Side-chain changes in a minibinder against a putative pterin-4-alpha-carbinolamine dehydratase

The starting design was a 74-residue minibinder that laid its second and third helices against the strands and adjoining loops of the target, a putative pterin-4-alpha-carbinolamine dehydratase.

Target sequence: MLPREPFKNIEEIKEELRSKGLRGWRITRGKVRSIVKRYRFKDFVEAVNFIERVKDIAEEMEHHPDICIFNYNNVKVSLTTHDAGGITQWDIELALRIEELYRSIKTSPKP

Starting binder: DPITEAAAAKFRRELKRSNPGLSEKDVQDLVYDFEYELEFYEDADDPAAAARFVMREIVQENGLPFDFAAVDLQ

Structure prediction before any mutation:
């Protein structure tokens, strides 16, 4: 069971993102601290399919992101634990699963 | 990239002016996030508009005061 205690400060979150290999995730300091990443896809269909797969992960974890699609092929994912007032290990785990999903659907044609 | 460097310098200056309570580390993190995100627009038809868009995105995500009219990107 993942702890629901939020990270104490920005430096702890940075270290967690680095140690887990979560590149491209930035920390936002709005009303509640969040981690955010933008994903770009080939087209609208691929972006929507990605969102549908993220939905499945979020439902399994009972932990849900904010998701926005924009410029037809870009998806912005924002993660926080609202009732904890910040970023928790649940947000890190969801980010890891989303990253794994992204890697599984992206294929480089060049070896 | 001269345009990215100029935009980053103007972003940093206005961030500090509008947010005197931000630490230098926070300012540097926000400038880094701006530069990173702006790379996705390197082929934009209007680099100044792209830079303004990214500034707005970063500022809004962080709930920061920022005077967009004071930033002249040409």
């Amino acid at each position: 069971m993942l702890p629901r205690e939020p990270f104490k400060n920005i430096e702890e979150i940075k270290e967690e993102l680095r140690s887990k290999g979560l590149r491209g995730w930035r920390i936002t300091r709005g009303k509640v601290r969040s981690i955010v990443k933008r994903y770009r896809f080939k087209d609208f269909v691929e972006a929507v399919n990605f969102i549908e797969r993220v939905k499945d992960i979020a439902e399994e974890m009972e932990h849900h992101p904010d998701i926005c699609i924009f410029n037809y092929n870009n998806v912005k994912v924002s993660l926080t634990t609202h009732d904890a007032g910040g970023i928790t290990q649940w947000d890190i785990e969801l980010a890891l699963r989303i990253e794994e999903l992204y890697r599984s659907i992206k294929t480089s044609p060049k070896p | 990239d001269p345009i990215t460097e100029a935009a980053a310098a103007k972003f940093r200056r206005e961030l500090k002016r509008s947010n005197p309570g931000l630490s230098e580390k926070d300012v540097q993190d926000l400038v880094y996030d701006f530069e990173y995100e702006l790379e996705f627009y390197e082929d934009a038809d209007d680099p100044a508009a792209a830079a303004r868009f990214v500034m707005r995105e970063i500022v809004q995500e962080n709930g920061l005061p920022f005077d967009f009219a004071a930033v002249d990107l040409q």

The site was rich in positive charge. The binder's second helix ran past target Lys14, Arg29, Arg26, Arg38 and Arg40, offering acidic and aromatic side chains, while its third helix met the stretch from Arg26 to Gly30 and nearby Lys76. All structures and changes in binding described here were computed, and none was measured. Each variant was compared with its parent, the best design at that point. Changed residues always belong to the binder.

1. The first variant changed aspartate 29 to glutamate, isoleucine 58 to valine and glycine 63 to arginine. Asp29 had formed salt bridges with target Lys14 and Arg29, Ile58 had rested against target Arg26, and Gly63 had grazed target Gly30. Predicted affinity worsened greatly. No reliable binding arrangement emerged, so the cause was unclear, although a new arginine may have been unwelcome beside so basic a surface.

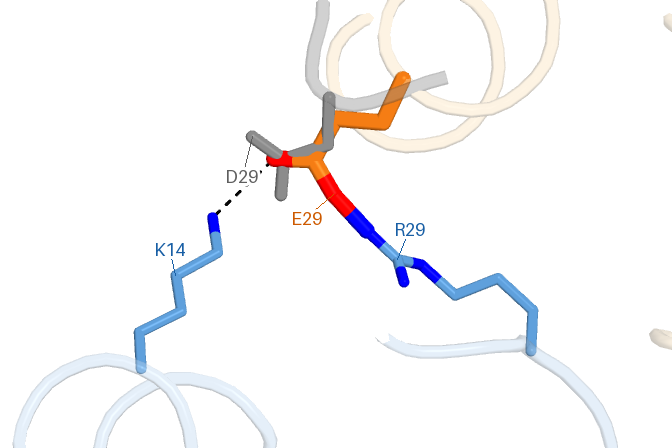
Aspartate 29 to glutamate near target Lys14 and Arg29, with the old side chain gray, the new one orange and target residues blue, as in all close-ups. These views use one predicted model apiece and draw its polar contacts as dashes; the text follows the consensus of the predictions, so the two can differ.

2. Glutamate 37 was changed to glutamine and isoleucine 58 to phenylalanine. Both had touched target Arg26, and Glu37 had paired its charge with that arginine and with Arg38. The effect was to reduce predicted binding sharply. The complex could not be modelled with confidence. Glutamine lacks the charge for salt bridges, and phenylalanine may have crowded Arg26.

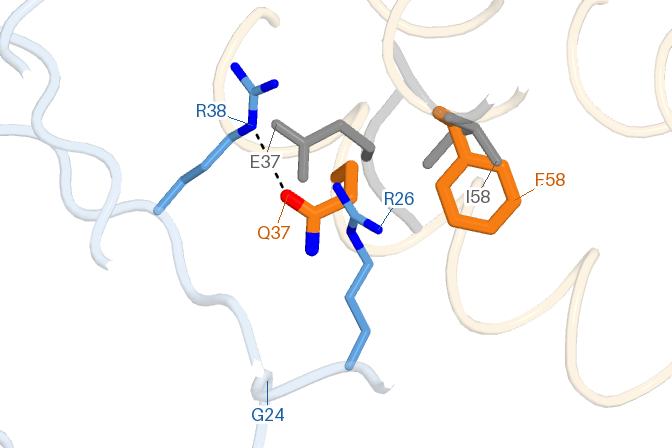
Glutamate 37 to glutamine and isoleucine 58 to phenylalanine, with target Gly24, Arg26 and Arg38.

3. Tyrosine 41 and isoleucine 58 were each changed to arginine. Tyr41 had leaned on target Arg38 and hydrogen-bonded to it, while Ile58 had lain against target Arg26. Compared with the parent, this binder showed a large loss of predicted affinity. Its placement was uncertain, plausibly because each new arginine would face a like charge.

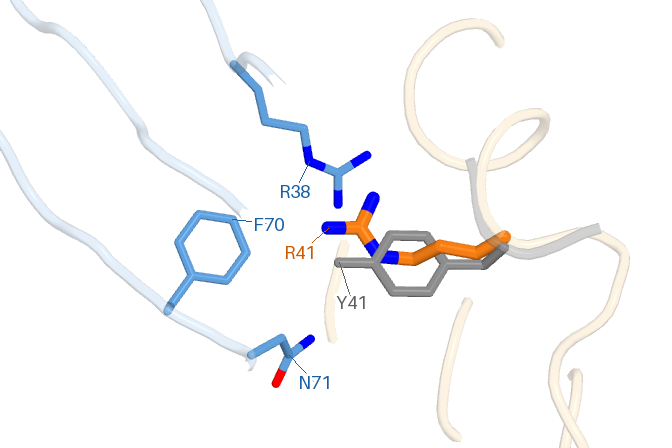
Tyrosine 41 to arginine, overlaid on the parent's pose, with target Arg38, Phe70 and Asn71.

4. This variant changed aspartate 33 to glutamine, phenylalanine 40 to tyrosine and asparagine 62 to glutamate. Asp33 had touched target Arg26, and Phe40 had lain against target Arg38 and Arg40, with a backbone hydrogen bond to the latter. Asn62 had hydrogen-bonded to the backbone of target Arg29. The combination was likely a major setback for predicted binding. No dependable structure resulted, but glutamate cannot donate a hydrogen bond as asparagine can, which may have mattered.

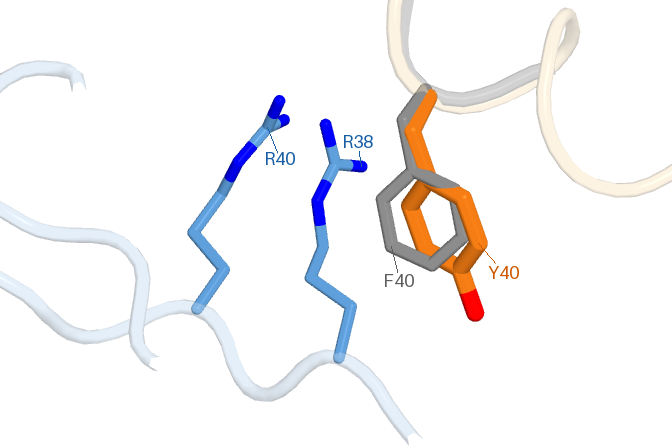
Phenylalanine 40 to tyrosine, overlaid on the parent's pose, with target Arg38 and Arg40.

5. Glutamate 37 and asparagine 62 were changed to phenylalanine, and glutamate 61 to glutamine. Glu37 had bridged target Arg26 and Arg38, and Asn62 had bonded to the target's Arg29 backbone. Glu61 had paired with target Arg26 and Lys76, touched Thr28 and shared a main-chain hydrogen bond with Gly30. The variant was predicted to bind far more loosely. Its position was unresolved, perhaps because both acids flanking Arg26 had lost their charge.

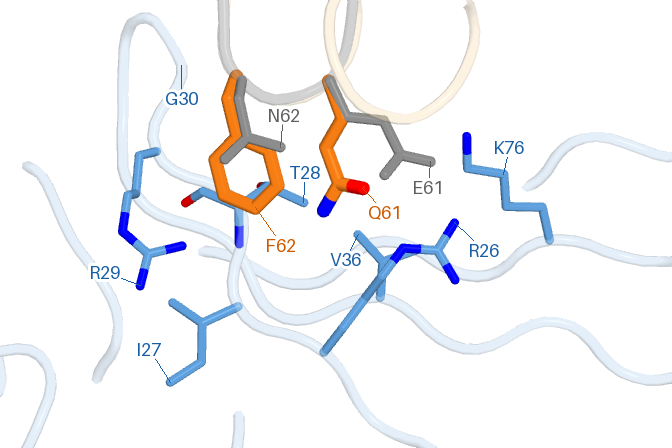
Glutamate 61 to glutamine and asparagine 62 to phenylalanine, overlaid on the parent's pose, with target Arg26 through Gly30, Val36 and Lys76.

6. The changes were glutamate 37 to aspartate, phenylalanine 40 to tryptophan and glycine 63 to phenylalanine. The old residues had respectively bridged target Arg26 and Arg38, covered Arg38 and Arg40, and brushed Gly30. Computed affinity fell steeply, and no trustworthy complex was obtained. The shorter acid may not have reached both arginines, or the larger rings may not have fitted.

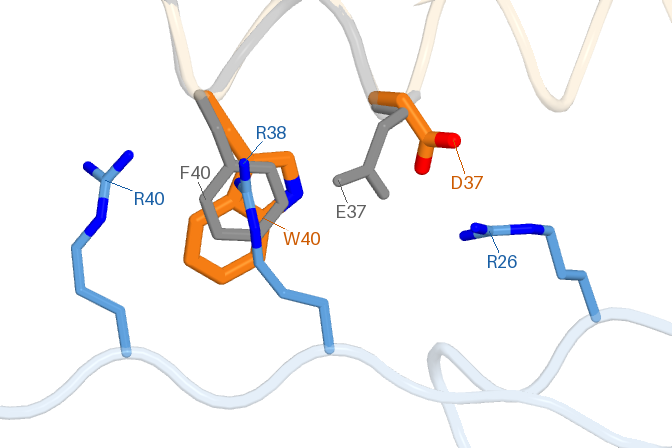
Phenylalanine 40 to tryptophan and glutamate 37 to aspartate, overlaid on the parent's pose, with target Arg26, Arg38 and Arg40.

7. Aspartate 26 was changed to asparagine and aspartate 29 to lysine. Both had formed salt bridges with target Arg29, and Asp29 had also reached target Lys14. What this did to predicted binding was to weaken it greatly. The binder found no convincing position. Neutralizing one acid and reversing the other probably turned local attraction into repulsion.

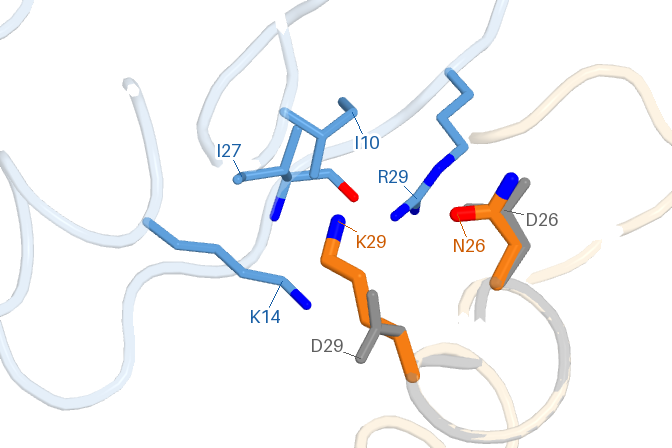
Aspartate 29 to lysine and aspartate 26 to asparagine, overlaid on the parent's pose, with target Ile10, Lys14, Ile27 and Arg29.

8. Phenylalanine 40 was changed to tyrosine and glutamate 57 to proline. Phe40 had rested on target Arg38 and Arg40, while Glu57 had paired with target Arg26 and Lys76. Relative to the parent, the variant lost much of its predicted affinity, and its contacts could not be assigned. Proline removes the charge and may have disrupted the third helix, though the tyrosine could also have contributed.

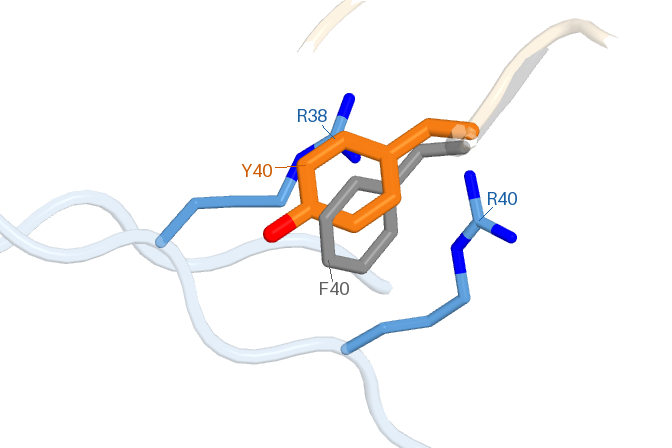
Phenylalanine 40 to tyrosine, overlaid on the parent's pose, beside target Arg38 and Arg40.

9. Glutamate 5, in the first helix, and glutamate 42, in the loop after the second, were each changed to arginine. Neither had touched the target consistently. The pair was likely an improvement in predicted binding, and the variant became the parent. Neither arginine made a lasting contact, although binder Glu37 now also rested against target Arg26. The contacts did not clearly explain the gain, which may have been indirect.

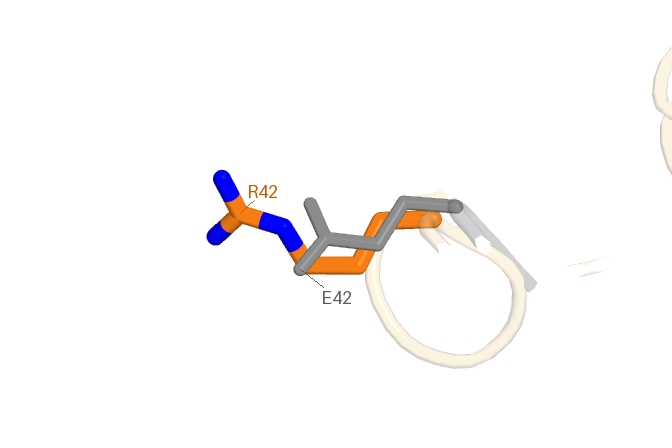
Glutamate 42 to arginine, with no target residue close enough to draw.

10. This variant changed aspartate 29 to tyrosine, isoleucine 58 to leucine and glutamate 61 to alanine. Asp29 had paired with target Lys14 and Arg29 while lying near the like charge of Glu11. Ile58 had touched target Arg26, and Glu61 had engaged Arg26, Thr28, Gly30 and Lys76. The binder was predicted to hold the target far more loosely. It could not be placed reliably, plausibly because each binding helix had lost an acid.

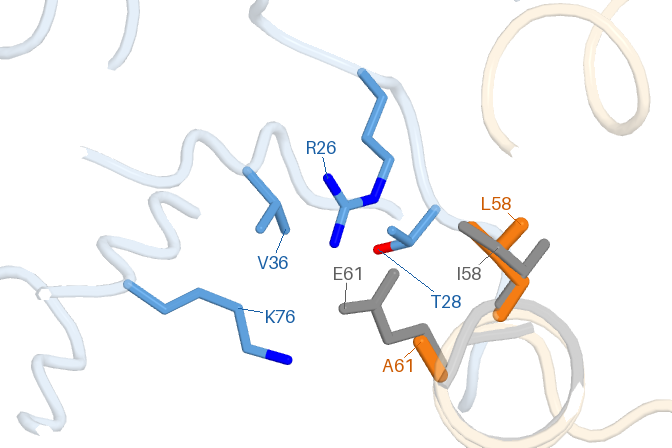
Glutamate 61 to alanine and isoleucine 58 to leucine, overlaid on the parent's pose, with target Arg26, Thr28, Val36 and Lys76.

11. Arginine 13 was changed to glutamate, phenylalanine 34 to valine and tyrosine 41 to aspartate. Only Tyr41 had made steady contact, lying against target Arg38 and hydrogen-bonding to it. Predicted affinity improved, and all three changes were carried forward in the new parent. Asp41 formed a salt bridge with Arg38, while Glu13 and Val34 made no lasting contact. Binder Glu37 settled against Arg38, Asp43 paired with target Arg40 and Phe53 met target Phe70, although Glu57 lost its bridge to target Arg26. An acid plausibly suited this arginine-rich patch, but its contribution was not isolated.

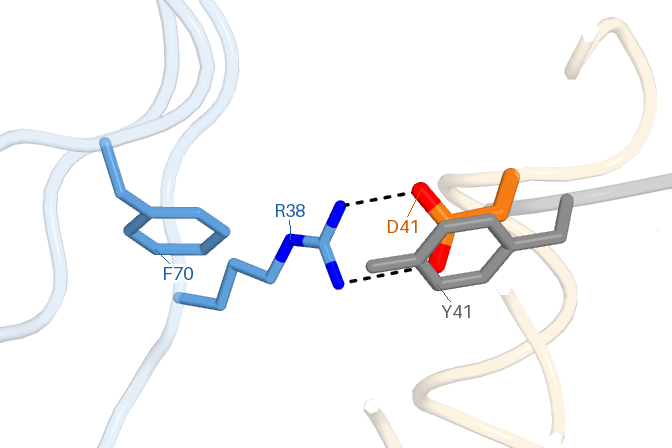
Tyrosine 41 to aspartate, with target Arg38 and Phe70.

12. The changes were aspartate 29 to glutamate, aspartate 43 to alanine and glutamate 57 to valine. These acids had paired respectively with target Lys14 and Arg29, with Arg40, and with Lys76. Their replacement reduced predicted binding. Glu29 kept both partners but lay near target Glu11, Ala43 made no steady contact, and Val57 only skimmed target Arg26 and Lys76. The lost salt bridges offered a likely explanation.

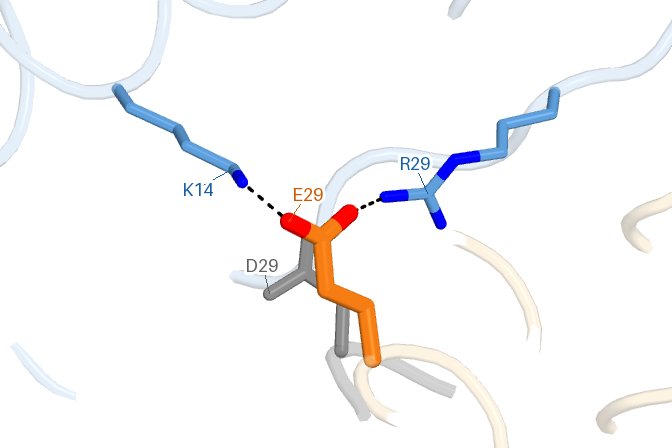
Aspartate 29 to glutamate, with target Lys14 and Arg29.

13. Phenylalanine 40 was changed to methionine, isoleucine 58 to valine and glutamate 61 to alanine. Phe40 had covered target Arg38, Tyr39 and Arg40, Ile58 had touched Arg26, and Glu61 had linked Arg26 and Lys76. Against the parent, the variant showed a severe loss of computed affinity. No credible complex emerged. Losing a flat ring, some nonpolar bulk and a charge together probably weakened the grip of both helices.

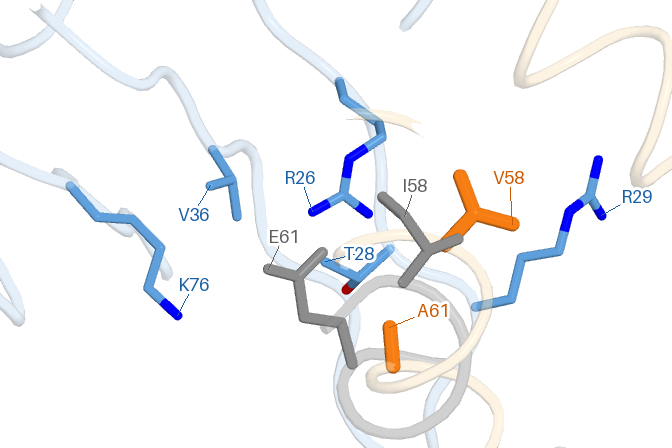
Glutamate 61 to alanine and isoleucine 58 to valine, with target Arg26, Thr28, Arg29, Val36 and Lys76.

14. This variant changed aspartate 26 to histidine, glutamate 37 to arginine and asparagine 62 to glutamate. Asp26 and Asn62 had held target Arg29 by its side chain and backbone respectively, and Glu37 had bridged target Arg26 and Arg38. The set was likely a large setback for predicted affinity. The arrangement was uncertain, but an arginine placed between two others would be expected to repel them.

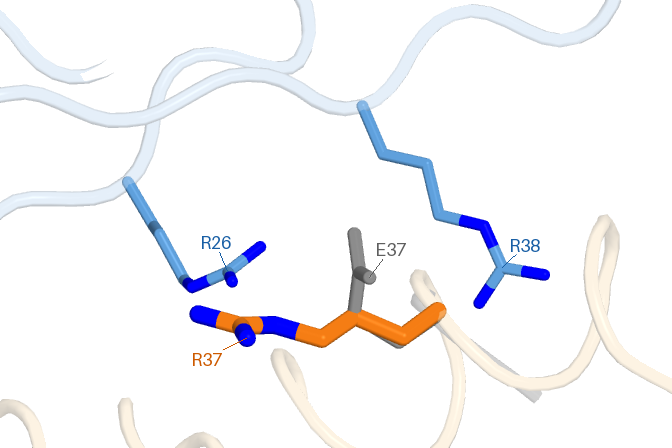
Glutamate 37 to arginine, overlaid on the parent's pose, with target Arg26 and Arg38.

15. Alanine 6 was changed to arginine and lysine 16 to glutamate. Both lay in the first helix, without steady target contacts. The variant was predicted to bind much like the parent, which was retained. The new residues also stayed clear of the target, probably explaining why their charges mattered little.

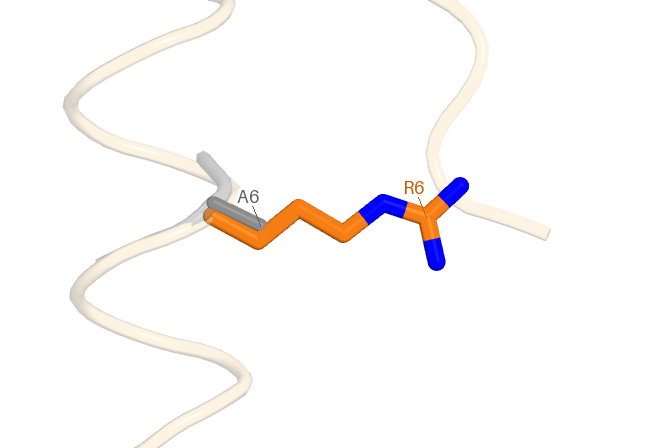
Alanine 6 to arginine, with no target residue near enough to draw.

16. Aspartate 29 was changed to glutamate and asparagine 62 to threonine. Asp29 had paired with target Lys14 and Arg29, and Asn62 had hydrogen-bonded to the Arg29 backbone. Modelled affinity worsened greatly. Glu29 kept its bridge to Arg29 but not to Lys14, and Thr62 touched Arg29 without the hydrogen bond. Binder Leu30 also met Arg29, and Lys25 no longer lay near Lys14, but Glu37 lost its close fit against target Arg38 and Asp43 its bridge to Arg40. Since Glu29 had kept both partners in variant 12, the missing hydrogen bond may have helped shift the binder.

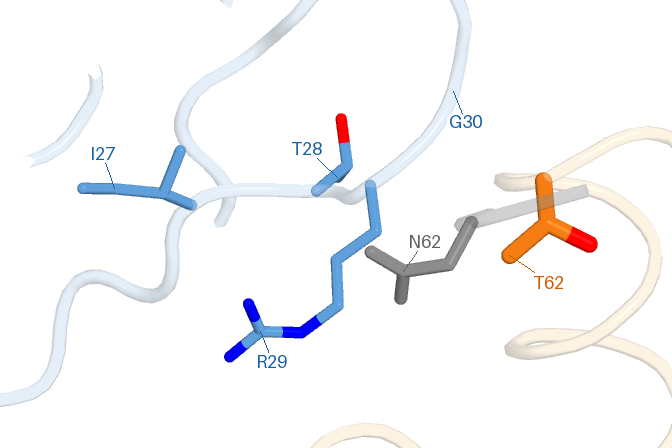
Asparagine 62 to threonine, with target Ile27, Thr28, Arg29 and Gly30.

17. Aspartate 33 was changed to asparagine and glutamate 61 to leucine. Asp33 had lain against target Arg26, and Glu61 had paired with Arg26 and Lys76. The effect on predicted binding was a marked reduction, with no well-defined complex. Both changes removed negative charge beside Arg26, which probably left that arginine poorly matched.

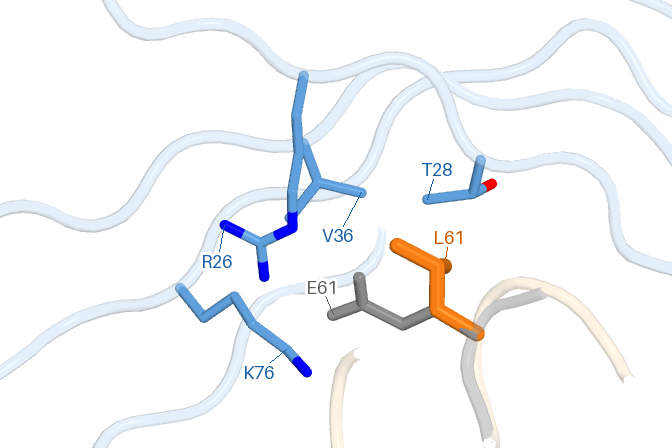
Glutamate 61 to leucine, overlaid on the parent's pose, with target Arg26, Thr28, Val36 and Lys76.

18. Tyrosine 36 was changed to phenylalanine and glutamate 61 to tryptophan. Tyr36 had rested on target Gly24, while Glu61 had engaged target Arg26, Thr28, Gly30 and Lys76. Compared with the parent, this binder showed a large drop in predicted affinity and could not be positioned with confidence. A bulky neutral ring in place of the acid seemed a likelier cause than the missing hydroxyl, though the two were not separated.

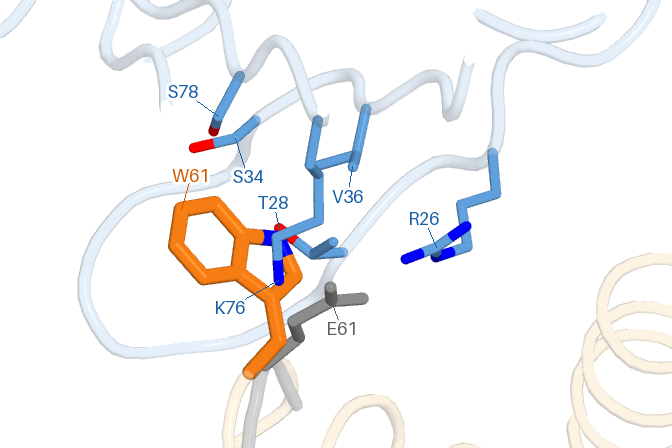
Glutamate 61 to tryptophan, overlaid on the parent's pose, with target Arg26, Thr28, Ser34, Val36, Lys76 and Ser78.

19. Proline 2 and threonine 4 were changed to alanine, and glutamine 74 to asparagine. All lay near the ends of the chain, without steady target contacts. The changes likely made no difference to predicted binding and were not kept. The replacements made no lasting contacts either, consistent with the ends playing little part in the interface.

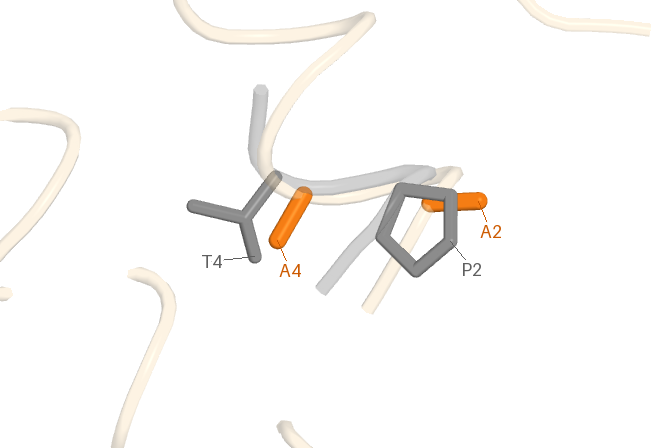
Proline 2 and threonine 4 to alanine, with no target residue close enough to draw.

The best design was variant 11, which combined glutamates 5 and 42 to arginine, arginine 13 to glutamate, phenylalanine 34 to valine and tyrosine 41 to aspartate. It was predicted to bind far better than the starting design, and its interface was modelled with confidence.

Final binder: DPITRAAAAKFREELKRSNPGLSEKDVQDLVYDVEYELEFDRDADDPAAAARFVMREIVQENGLPFDFAAVDLQ

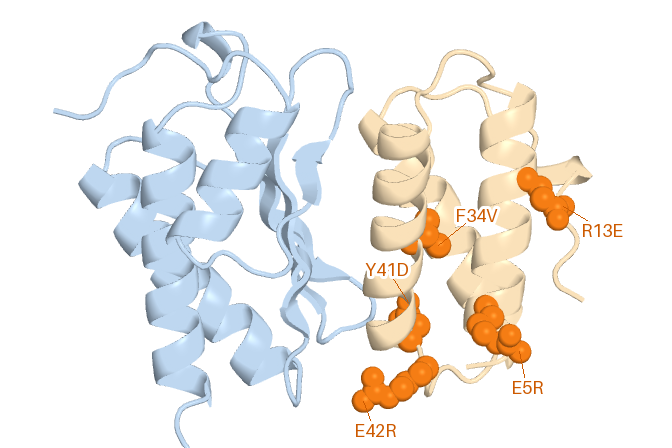
The final complex, with the target pale blue, the binder pale orange and side chains that differ from the start shown as orange spheres.

The predictions favored a binder that met this basic site with well-placed acids. On the second helix and the following loop, Asp26 and Asp29 paired with target Arg29, Asp29 also with Lys14, Glu37 with Arg26 and Arg38, Asp41 with Arg38, and Asp43 with Arg40. On the third helix, Glu57 paired with target Lys76, and Glu61 with Arg26 and Lys76. Close-fitting side chains completed the surface: Phe40 over target Arg38 to Arg40, Tyr36 on Gly24, Phe53 on Phe70, and Asp33 and Ile58 against Arg26. Asn62 supplied a short amide that could hydrogen-bond to the target's Arg29 backbone.

Because changes always came in groups, these preferences remain inferences. The predictions argued against neutralizing or reversing the interface acids and against placing arginine opposite the target's arginines. Every variant that altered Asp29, Glu37, Phe40, Ile58, Glu61 or Asn62 was predicted to bind less well, even when the replacement was chemically similar. They favored keeping those side chains and an acid at position 41, with freer variation in the first helix and at the chain ends.